The target is the DUF3795 domain-containing protein from Candidatus Cloacimonas sp.

Target sequence: MKKLISACGIDCSKCEAYIATINDDNDLRQKVAVEWSKRYQHQMSHAEINCNACQSEGIKFSWCAKCPIRACATAKGYRTCAECSDLPCDTNKFLYEVAPEALANLKELM

Starting nanobody, numbered sequentially along the chain: QVQLVESGGGLVQAEGSLRLSCLVSGDIPPMYVLGWYRQAPGKQREFVARIFFFLPIKYADSVRGRFTISKDNSKKTLYLQMGSLQPEDTAVYYCRLLSPNDYWGQGTQVTVSS

A model of the two together, with the target as the first chain:
């Protein structure tokens, strides 16, 4: 699948919530809901597993809707943090410790 | 300000099991990574496991298949279920909340006897 780079650089095309949404795959939504409920010990229903990716106008999964990195990029009129001269910054630099590929994705867009 | 308090450490026989808990309190930021690290005597602190919504759970190779990380959002508690414990797992185990600010717990001692 073609990469779908979020504001922070994470590849949304690999996210099972996104995949289930674009394919309207309720079996996958149910699998994800079970897996994420167990992983995060918080009950989720398949009806909550919806995300059209960070950069789209569609619905976002609840955690993505609250993302401060996406909020910052949107407020500045940027599609991603690759457009920001301060990258990496105090808001996003912690992410690149755990996901250096996200920063690499952004640098490919520059 | 975030506070992290680990518990559940102790002495356990080799091949035994132990569950560590980390209570997360304070002004928790909206986006963060939770993880476990450990430090054996005379060694550098090393990564054990982390959980982050946007990425698959990750484990250090030395613990993969034996340890399970999980999070209970209602109890604001991070867990590390440790199975098939070996003397090499002996260390102080630390909980970490990584956000723009980096927070660490006080650590809990795990000792695995042969």
């Amino acid at each position: 699948m073609k990469k779908l780079i979020s504001a922070c650089g994470i590849d949304c095309s690999k996210c099972e919530a996104y995949i289930a949404t674009i394919n309207d795959d309720n079996d996958l939504r149910q699998k994800v809901a079970v897996e994420w409920s167990k992983r995060y010990q918080h009950q989720m229903s398949h009806a909550e597993i919806n995300c059209n990716a960070c950069q789209s106008e569609g619905i976002k999964f609840s955690w993505c809707a609250k993302c401060p990195i996406r909020a910052c990029a949107t407020a500045k009129g940027y599609r991603t943090c690759a457009e920001c001269s301060d990258l990496p910054c105090d808001t996003n630099k912690f992410l690149y410790e755990v996901a250096p590929e996200a920063l690499a994705n952004l640098k490919e867009l520059m | 300000q975030v506070q992290l308090v680990e518990s559940g450490g102790g002495l356990v026989q080799a091949e035994g099991s132990l569950r560590l808990s980390c209570l997360v309190s304070g002004d928790i930021p909206p986006m963060y990574v939770l993880g476990w690290y450990r430090q054996a005597p005379g060694k550098q602190r090393e990564f054990v496991a982390r959980i982050f919504f946007f990425l698959p759970i990750k484990y250090a190779d030395s613990v993969r298949g034996r340890f399970t990380i999980s999070k209970d959002n209602s109890k604001k508690t991070l867990y590390l279920q440790m199975g098939s414990l070996q003397p090499e797992d002996t260390a102080v185990y630390y909980c970490r909340l990584l956000s723009p600010n980096d927070y660490w717990g006080q650590g809990t001692q795990v000792t695995v006897s042969s």

Nothing here is measured: every structure and every outcome is a computed prediction.

## Candidate 1

Q: True or false: with P30G and L55F, the nanobody is predicted to bind less well than the starting design.

A: False; it is predicted to bind about as well. In CDR1, G30 gives up proline's packing on target P68 and only grazes W63 and K66. In CDR2, F55 keeps target A99 and exchanges V98 for I10 and E101. The gains and losses may roughly cancel. The starting design remains the current lead.

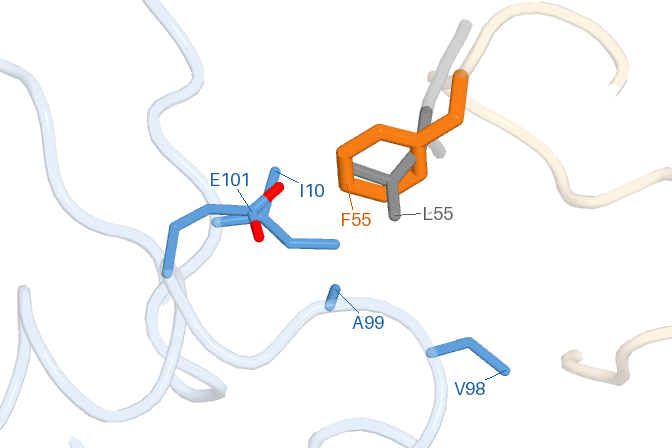
L55F beside target I10, V98, A99 and E101, with the old side chain gray, the new one orange and target residues blue. Here and below, any dashes link polar atoms that lie close in one sampled model; the text follows the consensus of the predictions, so the two can differ.

## Candidate 2

Q: Could you let me know whether L55G and L98E are likely to hurt the interaction?

A: Yes, they are predicted to hurt it badly, and no reliable pose emerges. Binder L55 normally rests on target V98 and A99, and L98 in CDR3 on target F94 and E97. Glycine removes one hydrophobic side chain, while glutamate may be repelled by E97. Either could be responsible.

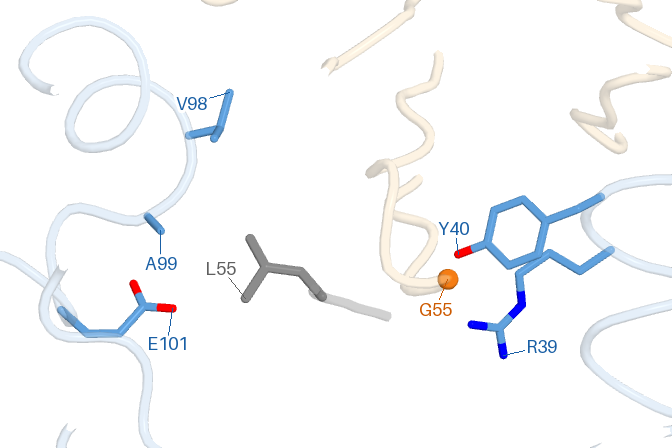
L55G laid onto the earlier design's pose, near target R39, Y40, V98, A99 and E101.

## Candidate 3

Q: Is the nanobody predicted to bind better with P100Y?

A: No, worse. The CDR3 proline touches target T91 and F94, but tyrosine keeps only T91. In CDR2, F53 also loses target W36 and F61, and F54 loses target I10. The larger ring may disturb how both loops sit.

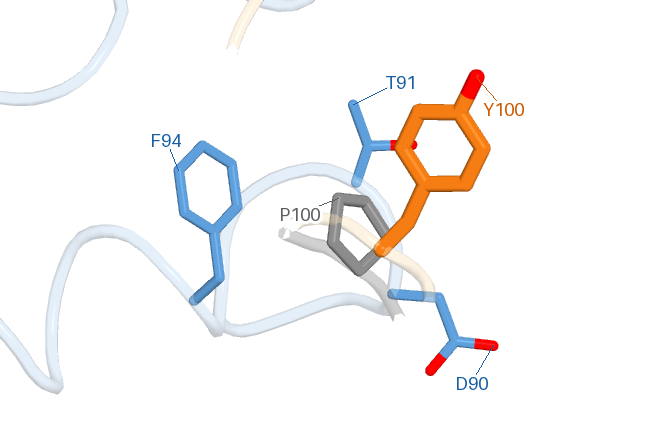
P100Y with target D90, T91 and F94.

## Candidate 4

Q: Could D102G weaken the interaction?

A: Yes, it is predicted to weaken it. Neither residue at this CDR3 position holds a steady target contact, so direct contacts do not explain the result. Elsewhere, target V98 changes partners from binder L55 to R50. Glycine may simply make the loop too flexible.

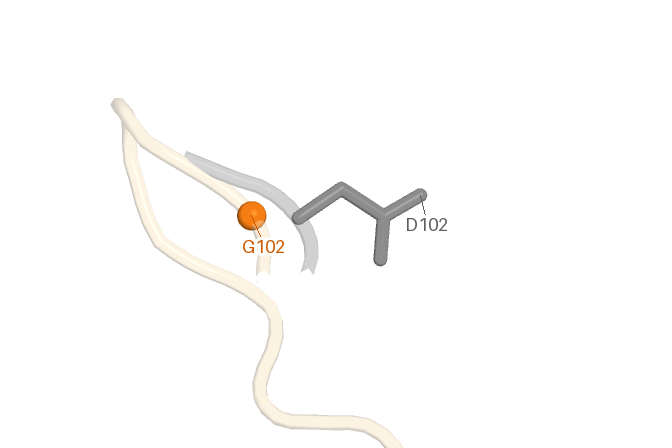
D102G, with no target residue near enough to draw.

## Candidate 5

Q: Can you tell me whether Y32F with F52H improves or worsens predicted binding?

A: The pair worsens it. Position 32 in CDR1 only brushes target F94 either way. In CDR2, F52 lies against target L95, and H52 trades that contact for a backbone hydrogen bond to target Y40. A more polar ring plausibly suits the leucine less well, though neither mutation is tested alone.

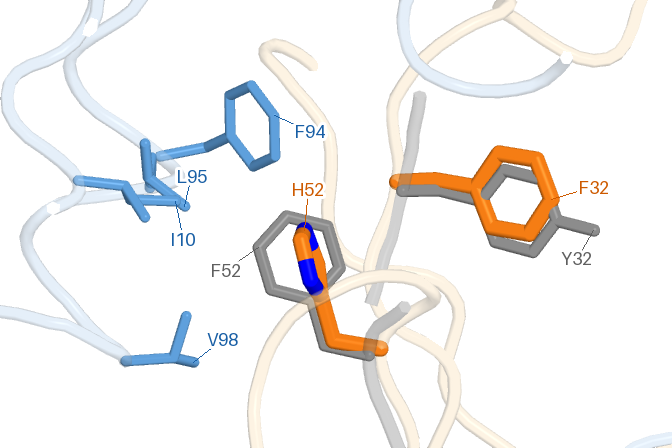
F52H and Y32F near target I10, F94, L95 and V98.

## Candidate 6

Q: True or false: with Y32R, the nanobody is expected to bind less well than the current lead.

A: True, its predicted binding is weaker. Where tyrosine skims target F94, arginine reaches target W63. However, binder P30 leaves target P68, and framework S70 and K71 lose their hydrogen bonds to target Q41. The new contact seems to cost more than it returns.

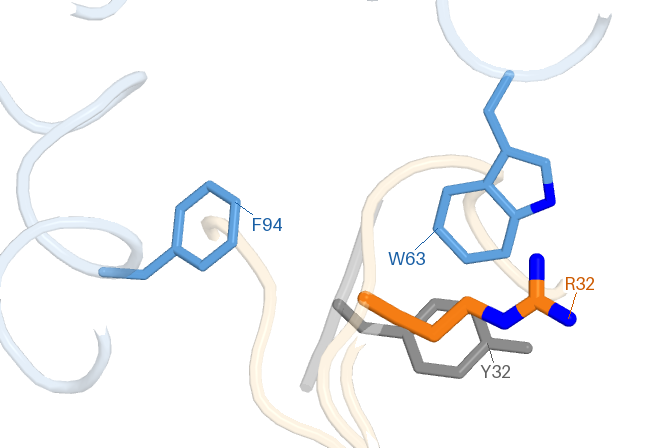
Y32R with target W63 and F94.

## Candidate 7

Q: Would you mind telling me whether L98A is likely to hurt the interaction?

A: Yes, it is expected to hurt. The CDR3 leucine spans target F94 and E97, whereas alanine reaches only F94. Binder M31 also loses F94, among other shifts. The longer hydrophobic side chain probably covers this target helix better.

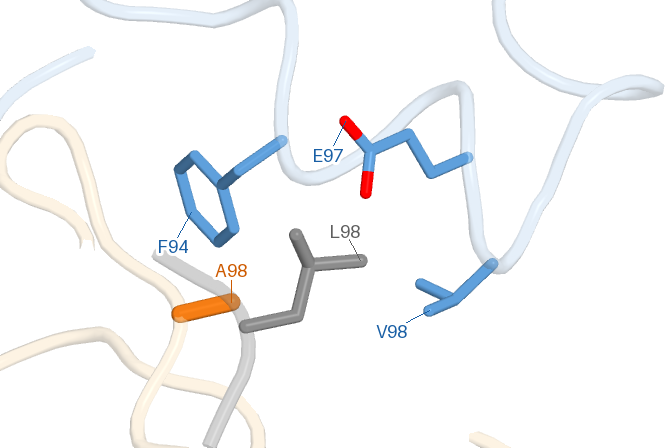
L98A beside target F94, E97 and V98.

## Candidate 8

Q: Is the nanobody expected to bind better with I51Y?

A: No, worse. In CDR2, isoleucine sits against target R39 and Y40, and tyrosine retains only Y40. Nearby, binder F53 loses target W36 and F61, suggesting that the bulky ring displaces the loop from this aromatic patch.

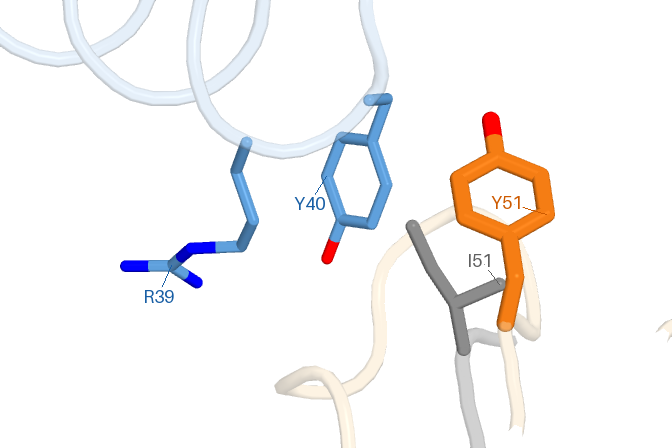
I51Y with target R39 and Y40.

## Candidate 9

Q: Can you tell me whether F53L with R96G strengthens or could weaken the interaction?

A: The pair is predicted to weaken it. In CDR2, L53 still touches target W36, Y40, F61 and W63, and adds a backbone hydrogen bond to Y40. In CDR3, G96 loses arginine's salt bridge to target E97, and binder L98 leaves E97 too. The cost could come from those losses or from leucine filling the aromatic patch less fully.

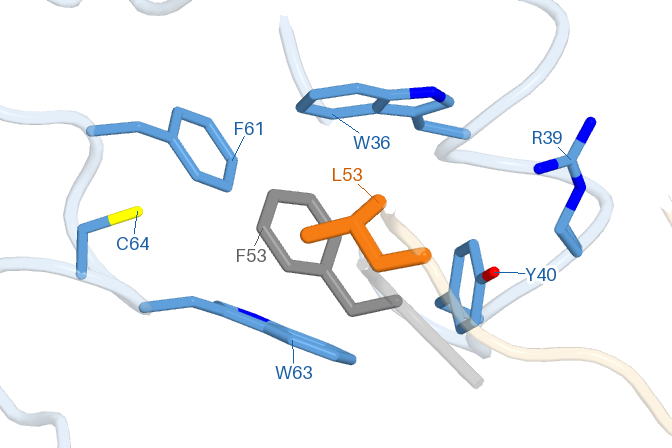
F53L among target W36, R39, Y40, F61, W63 and C64.

## Candidate 10

Q: Can you tell me whether F54P improves or worsens predicted binding?

A: It improves it, and this candidate becomes the current lead. Proline keeps target I10 while giving up C64. Its CDR2 neighbour L55 moves from target V98 and A99 onto I10, and binder R50 settles against V98. Since proline restricts the backbone, the benefit may come from a better loop shape.

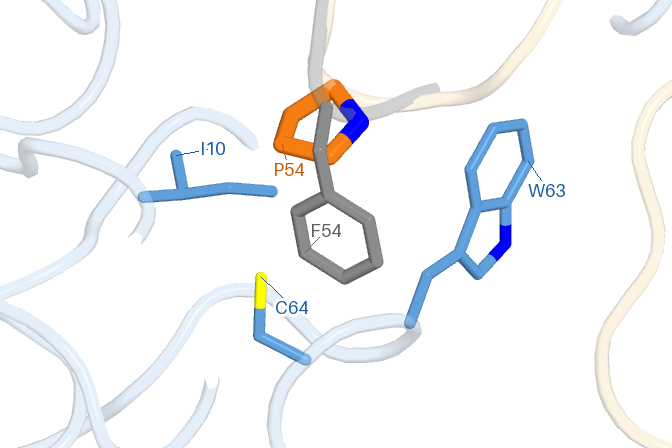
F54P near target I10, W63 and C64.

## Candidate 11

Q: True or false: with M31L, S99H and P100I, predicted binding falls below that of the current lead.

A: False; predicted binding improves, and all three mutations carry forward. In CDR1, L31 keeps methionine's contacts with target P68 and I69 and adds F94. In CDR3, position 99 still only grazes target F94, while position 100 moves from target T91 and F94 to D90. Binder F52 also gains F94, and L55 regains target A99. Closer hydrophobic packing is a plausible reason, but no single mutation can take the credit.

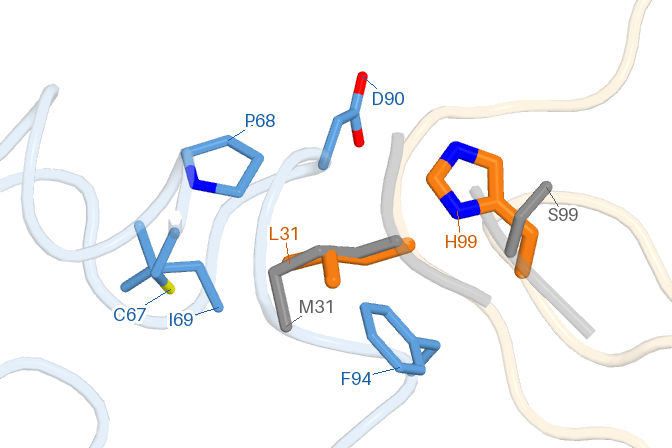
M31L and S99H with target C67, P68, I69, D90 and F94.

## Candidate 12

Q: Could you let me know whether F52Y and R96Y are likely to hurt the interaction?

A: No, they are predicted to help, and both join the current lead. Y52 preserves phenylalanine's packing on target F94 and L95. Y96 loses the salt bridge to target E97 and finds no steady partner, while binder D102 now lies near the like-charged E97. These contacts do not explain the gain, though they show that this design can do without the bridge.

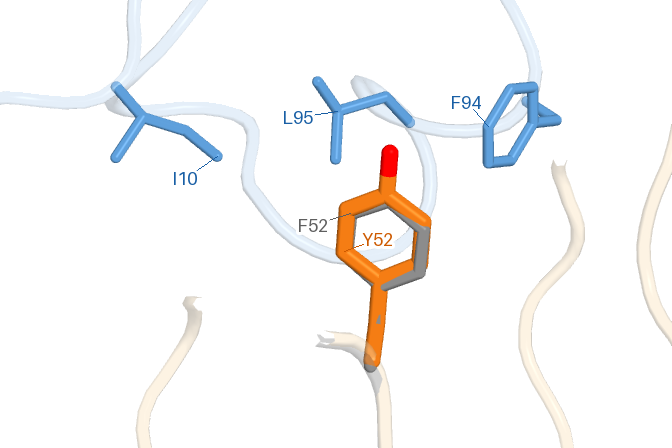
F52Y beside target I10, F94 and L95.

## Candidate 13

Q: Is the nanobody predicted to bind better with F53L and H99K?

A: No, far worse, and it cannot be placed confidently on the target. In the current lead, F53 nests among target W36, Y40, F61, W63 and C64, while H99 hardly reaches target F94. Losing the well-surrounded ring seems the likelier cause, although the new charge in CDR3 could contribute.

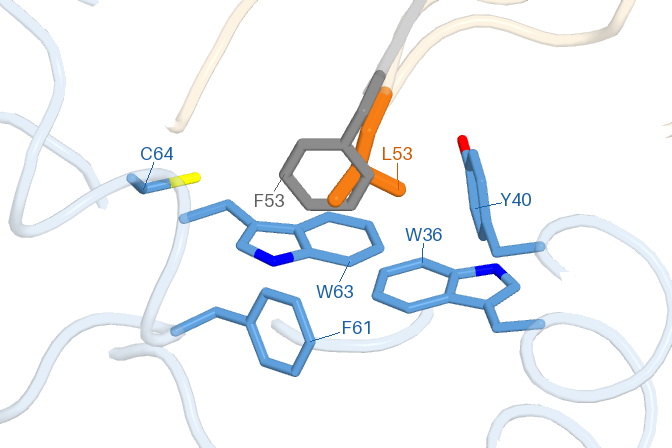
F53L with target W36, Y40, F61, W63 and C64.

## Candidate 14

Q: Could R50I weaken the interaction?

A: Yes, it is predicted to weaken it greatly. The CDR2 arginine both touches target V98 and hydrogen-bonds to its backbone, and isoleucine keeps only the touch. The pose shifts: despite some new contacts, binder L31 loses target I69 and F94, and V33 loses target V98. Arginine may help hold the nanobody in position.

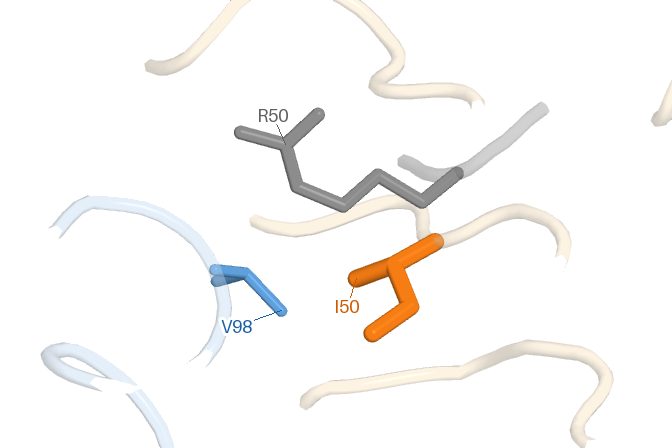
R50I beside target V98.

## Candidate 15

Q: Can you tell me whether R50F with I100T improves or worsens predicted binding?

A: Neither; it looks neutral, so the current lead stays. F50 rests on target V98 without arginine's hydrogen bond. T100 gives up isoleucine's packing on target D90 and merely brushes D90 and K93. The bond therefore seems dispensable here. A flat ring may fit position 50 better than branched isoleucine, or I100T may compensate.

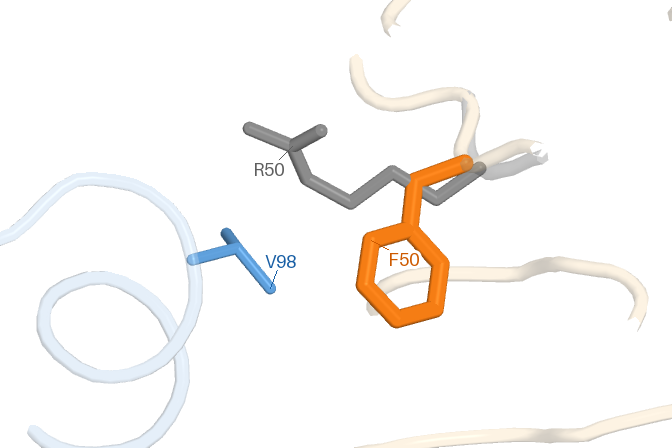
R50F beside target V98.

## Candidate 16

Q: True or false: with V33S and R50K, the nanobody is predicted to bind less well than the current lead.

A: True, it is predicted to bind less well. K50 reproduces both of arginine's interactions with target V98. In CDR1, V33 touches target F94 and V98, but serine keeps only F94. Binder P54 and L55 also lose target I10 and A99, respectively. A small polar residue probably suits this hydrophobic surface poorly, though lysine may share the blame.

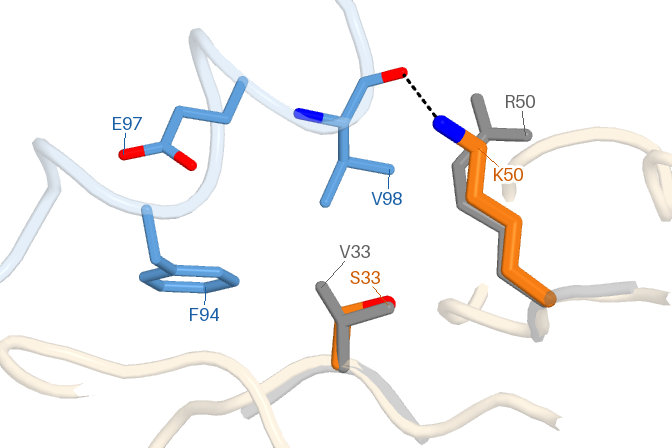
V33S and R50K near target F94, E97 and V98.

## Candidate 17

Q: Would you let me know whether I51V, F53L and P54K are likely to hurt the interaction?

A: Yes, the predicted damage is severe, leaving no trustworthy pose. Three CDR2 contacts change together: I51 on target R39 and Y40, F53 in the aromatic patch, and P54 on target I10. Two smaller side chains and a charge beside hydrophobic I10 could all contribute.

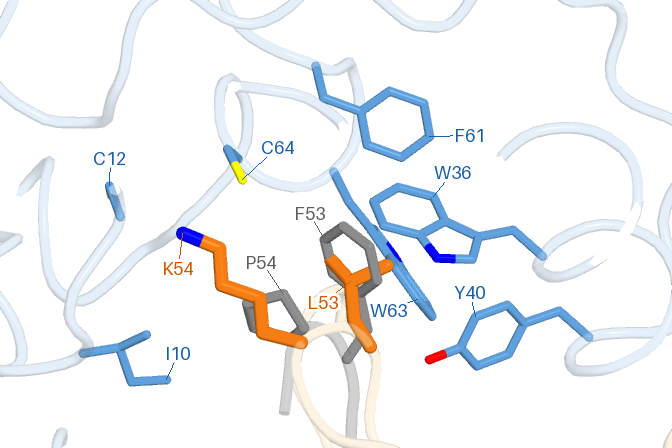
F53L and P54K among target I10, C12, W36, Y40, F61, W63 and C64.

## Candidate 18

Q: Is the nanobody expected to bind better with V33W, F53L and L98Y?

A: No, far worse, with no dependable placement. Binder V33 and L98 both lie against target F94, so two larger rings may crowd that helix. F53L meanwhile removes the ring from the target's aromatic patch. Their effects cannot be separated.

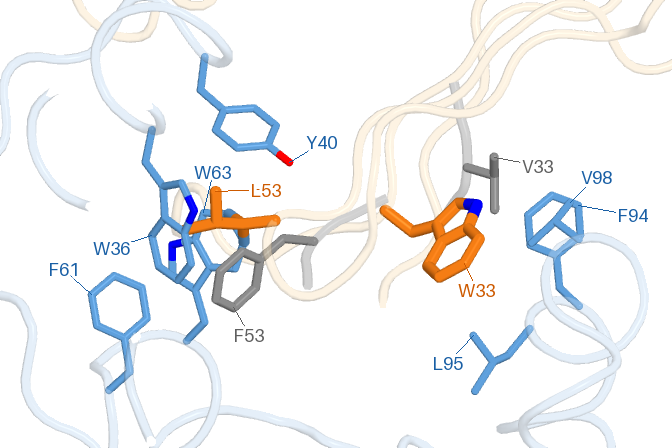
F53L and V33W with target W36, Y40, F61, W63, F94, L95 and V98.

## Candidate 19

Q: Could V33A, R50Y and L55T weaken the interaction?

A: Yes, they are predicted to weaken it sharply, and the pose becomes uncertain. In the current lead, V33 covers target F94 and V98, R50 holds V98, and L55 meets target I10 and A99. Trimming two hydrophobic side chains while replacing the arginine may leave too little support along this stretch.

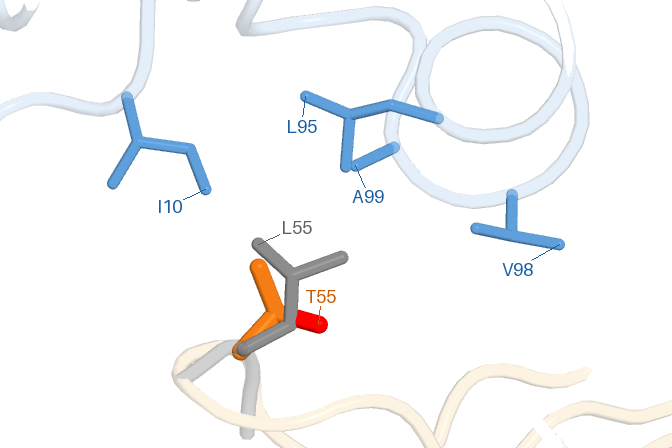
L55T near target I10, L95, V98 and A99.

## The resulting design

Candidate 12 is the best overall, carrying M31L, F52Y, F54P, R96Y, S99H and P100I. It is predicted to bind far better than the starting nanobody, and its interface is modelled with confidence.

Final sequence: QVQLVESGGGLVQAEGSLRLSCLVSGDIPPLYVLGWYRQAPGKQREFVARIYFPLPIKYADSVRGRFTISKDNSKKTLYLQMGSLQPEDTAVYYCYLLHINDYWGQGTQVTVSS

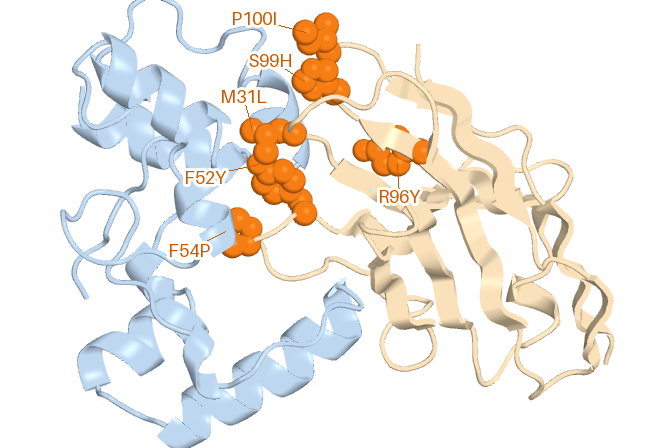
The whole final complex, with the target pale blue, the binder pale orange and the side chains that differ from the start as orange spheres.

## What this target wants

The predictions favor a largely hydrophobic interface built around CDR2. Binder F53 sits among target W36, Y40, F61, W63 and C64, and every candidate with leucine there fares worse, although each carries other mutations too. Around it, the favored residues are isoleucine at 51 against target R39 and Y40, a ring such as tyrosine at 52 against target F94 and L95, proline at 54 against target I10, and a sizeable hydrophobic residue at 55. Framework K71 adds backbone hydrogen bonds to target R39 and Q41.

Along the target helix bearing F94 and V98, the predictions favor moderately sized hydrophobic residues: binder L31, V33 and L98. Arginine at binder position 50 suits target V98, with phenylalanine tolerated alongside I100T. A salt bridge to target E97 appears optional.

The single mutations to avoid, by these predictions, are Y32R, I51Y, L98A, P100Y, D102G and especially R50I. Combinations that strip hydrophobic side chains from binder positions 33, 55 or 98, or put large rings at 33 and 98, are also disfavored.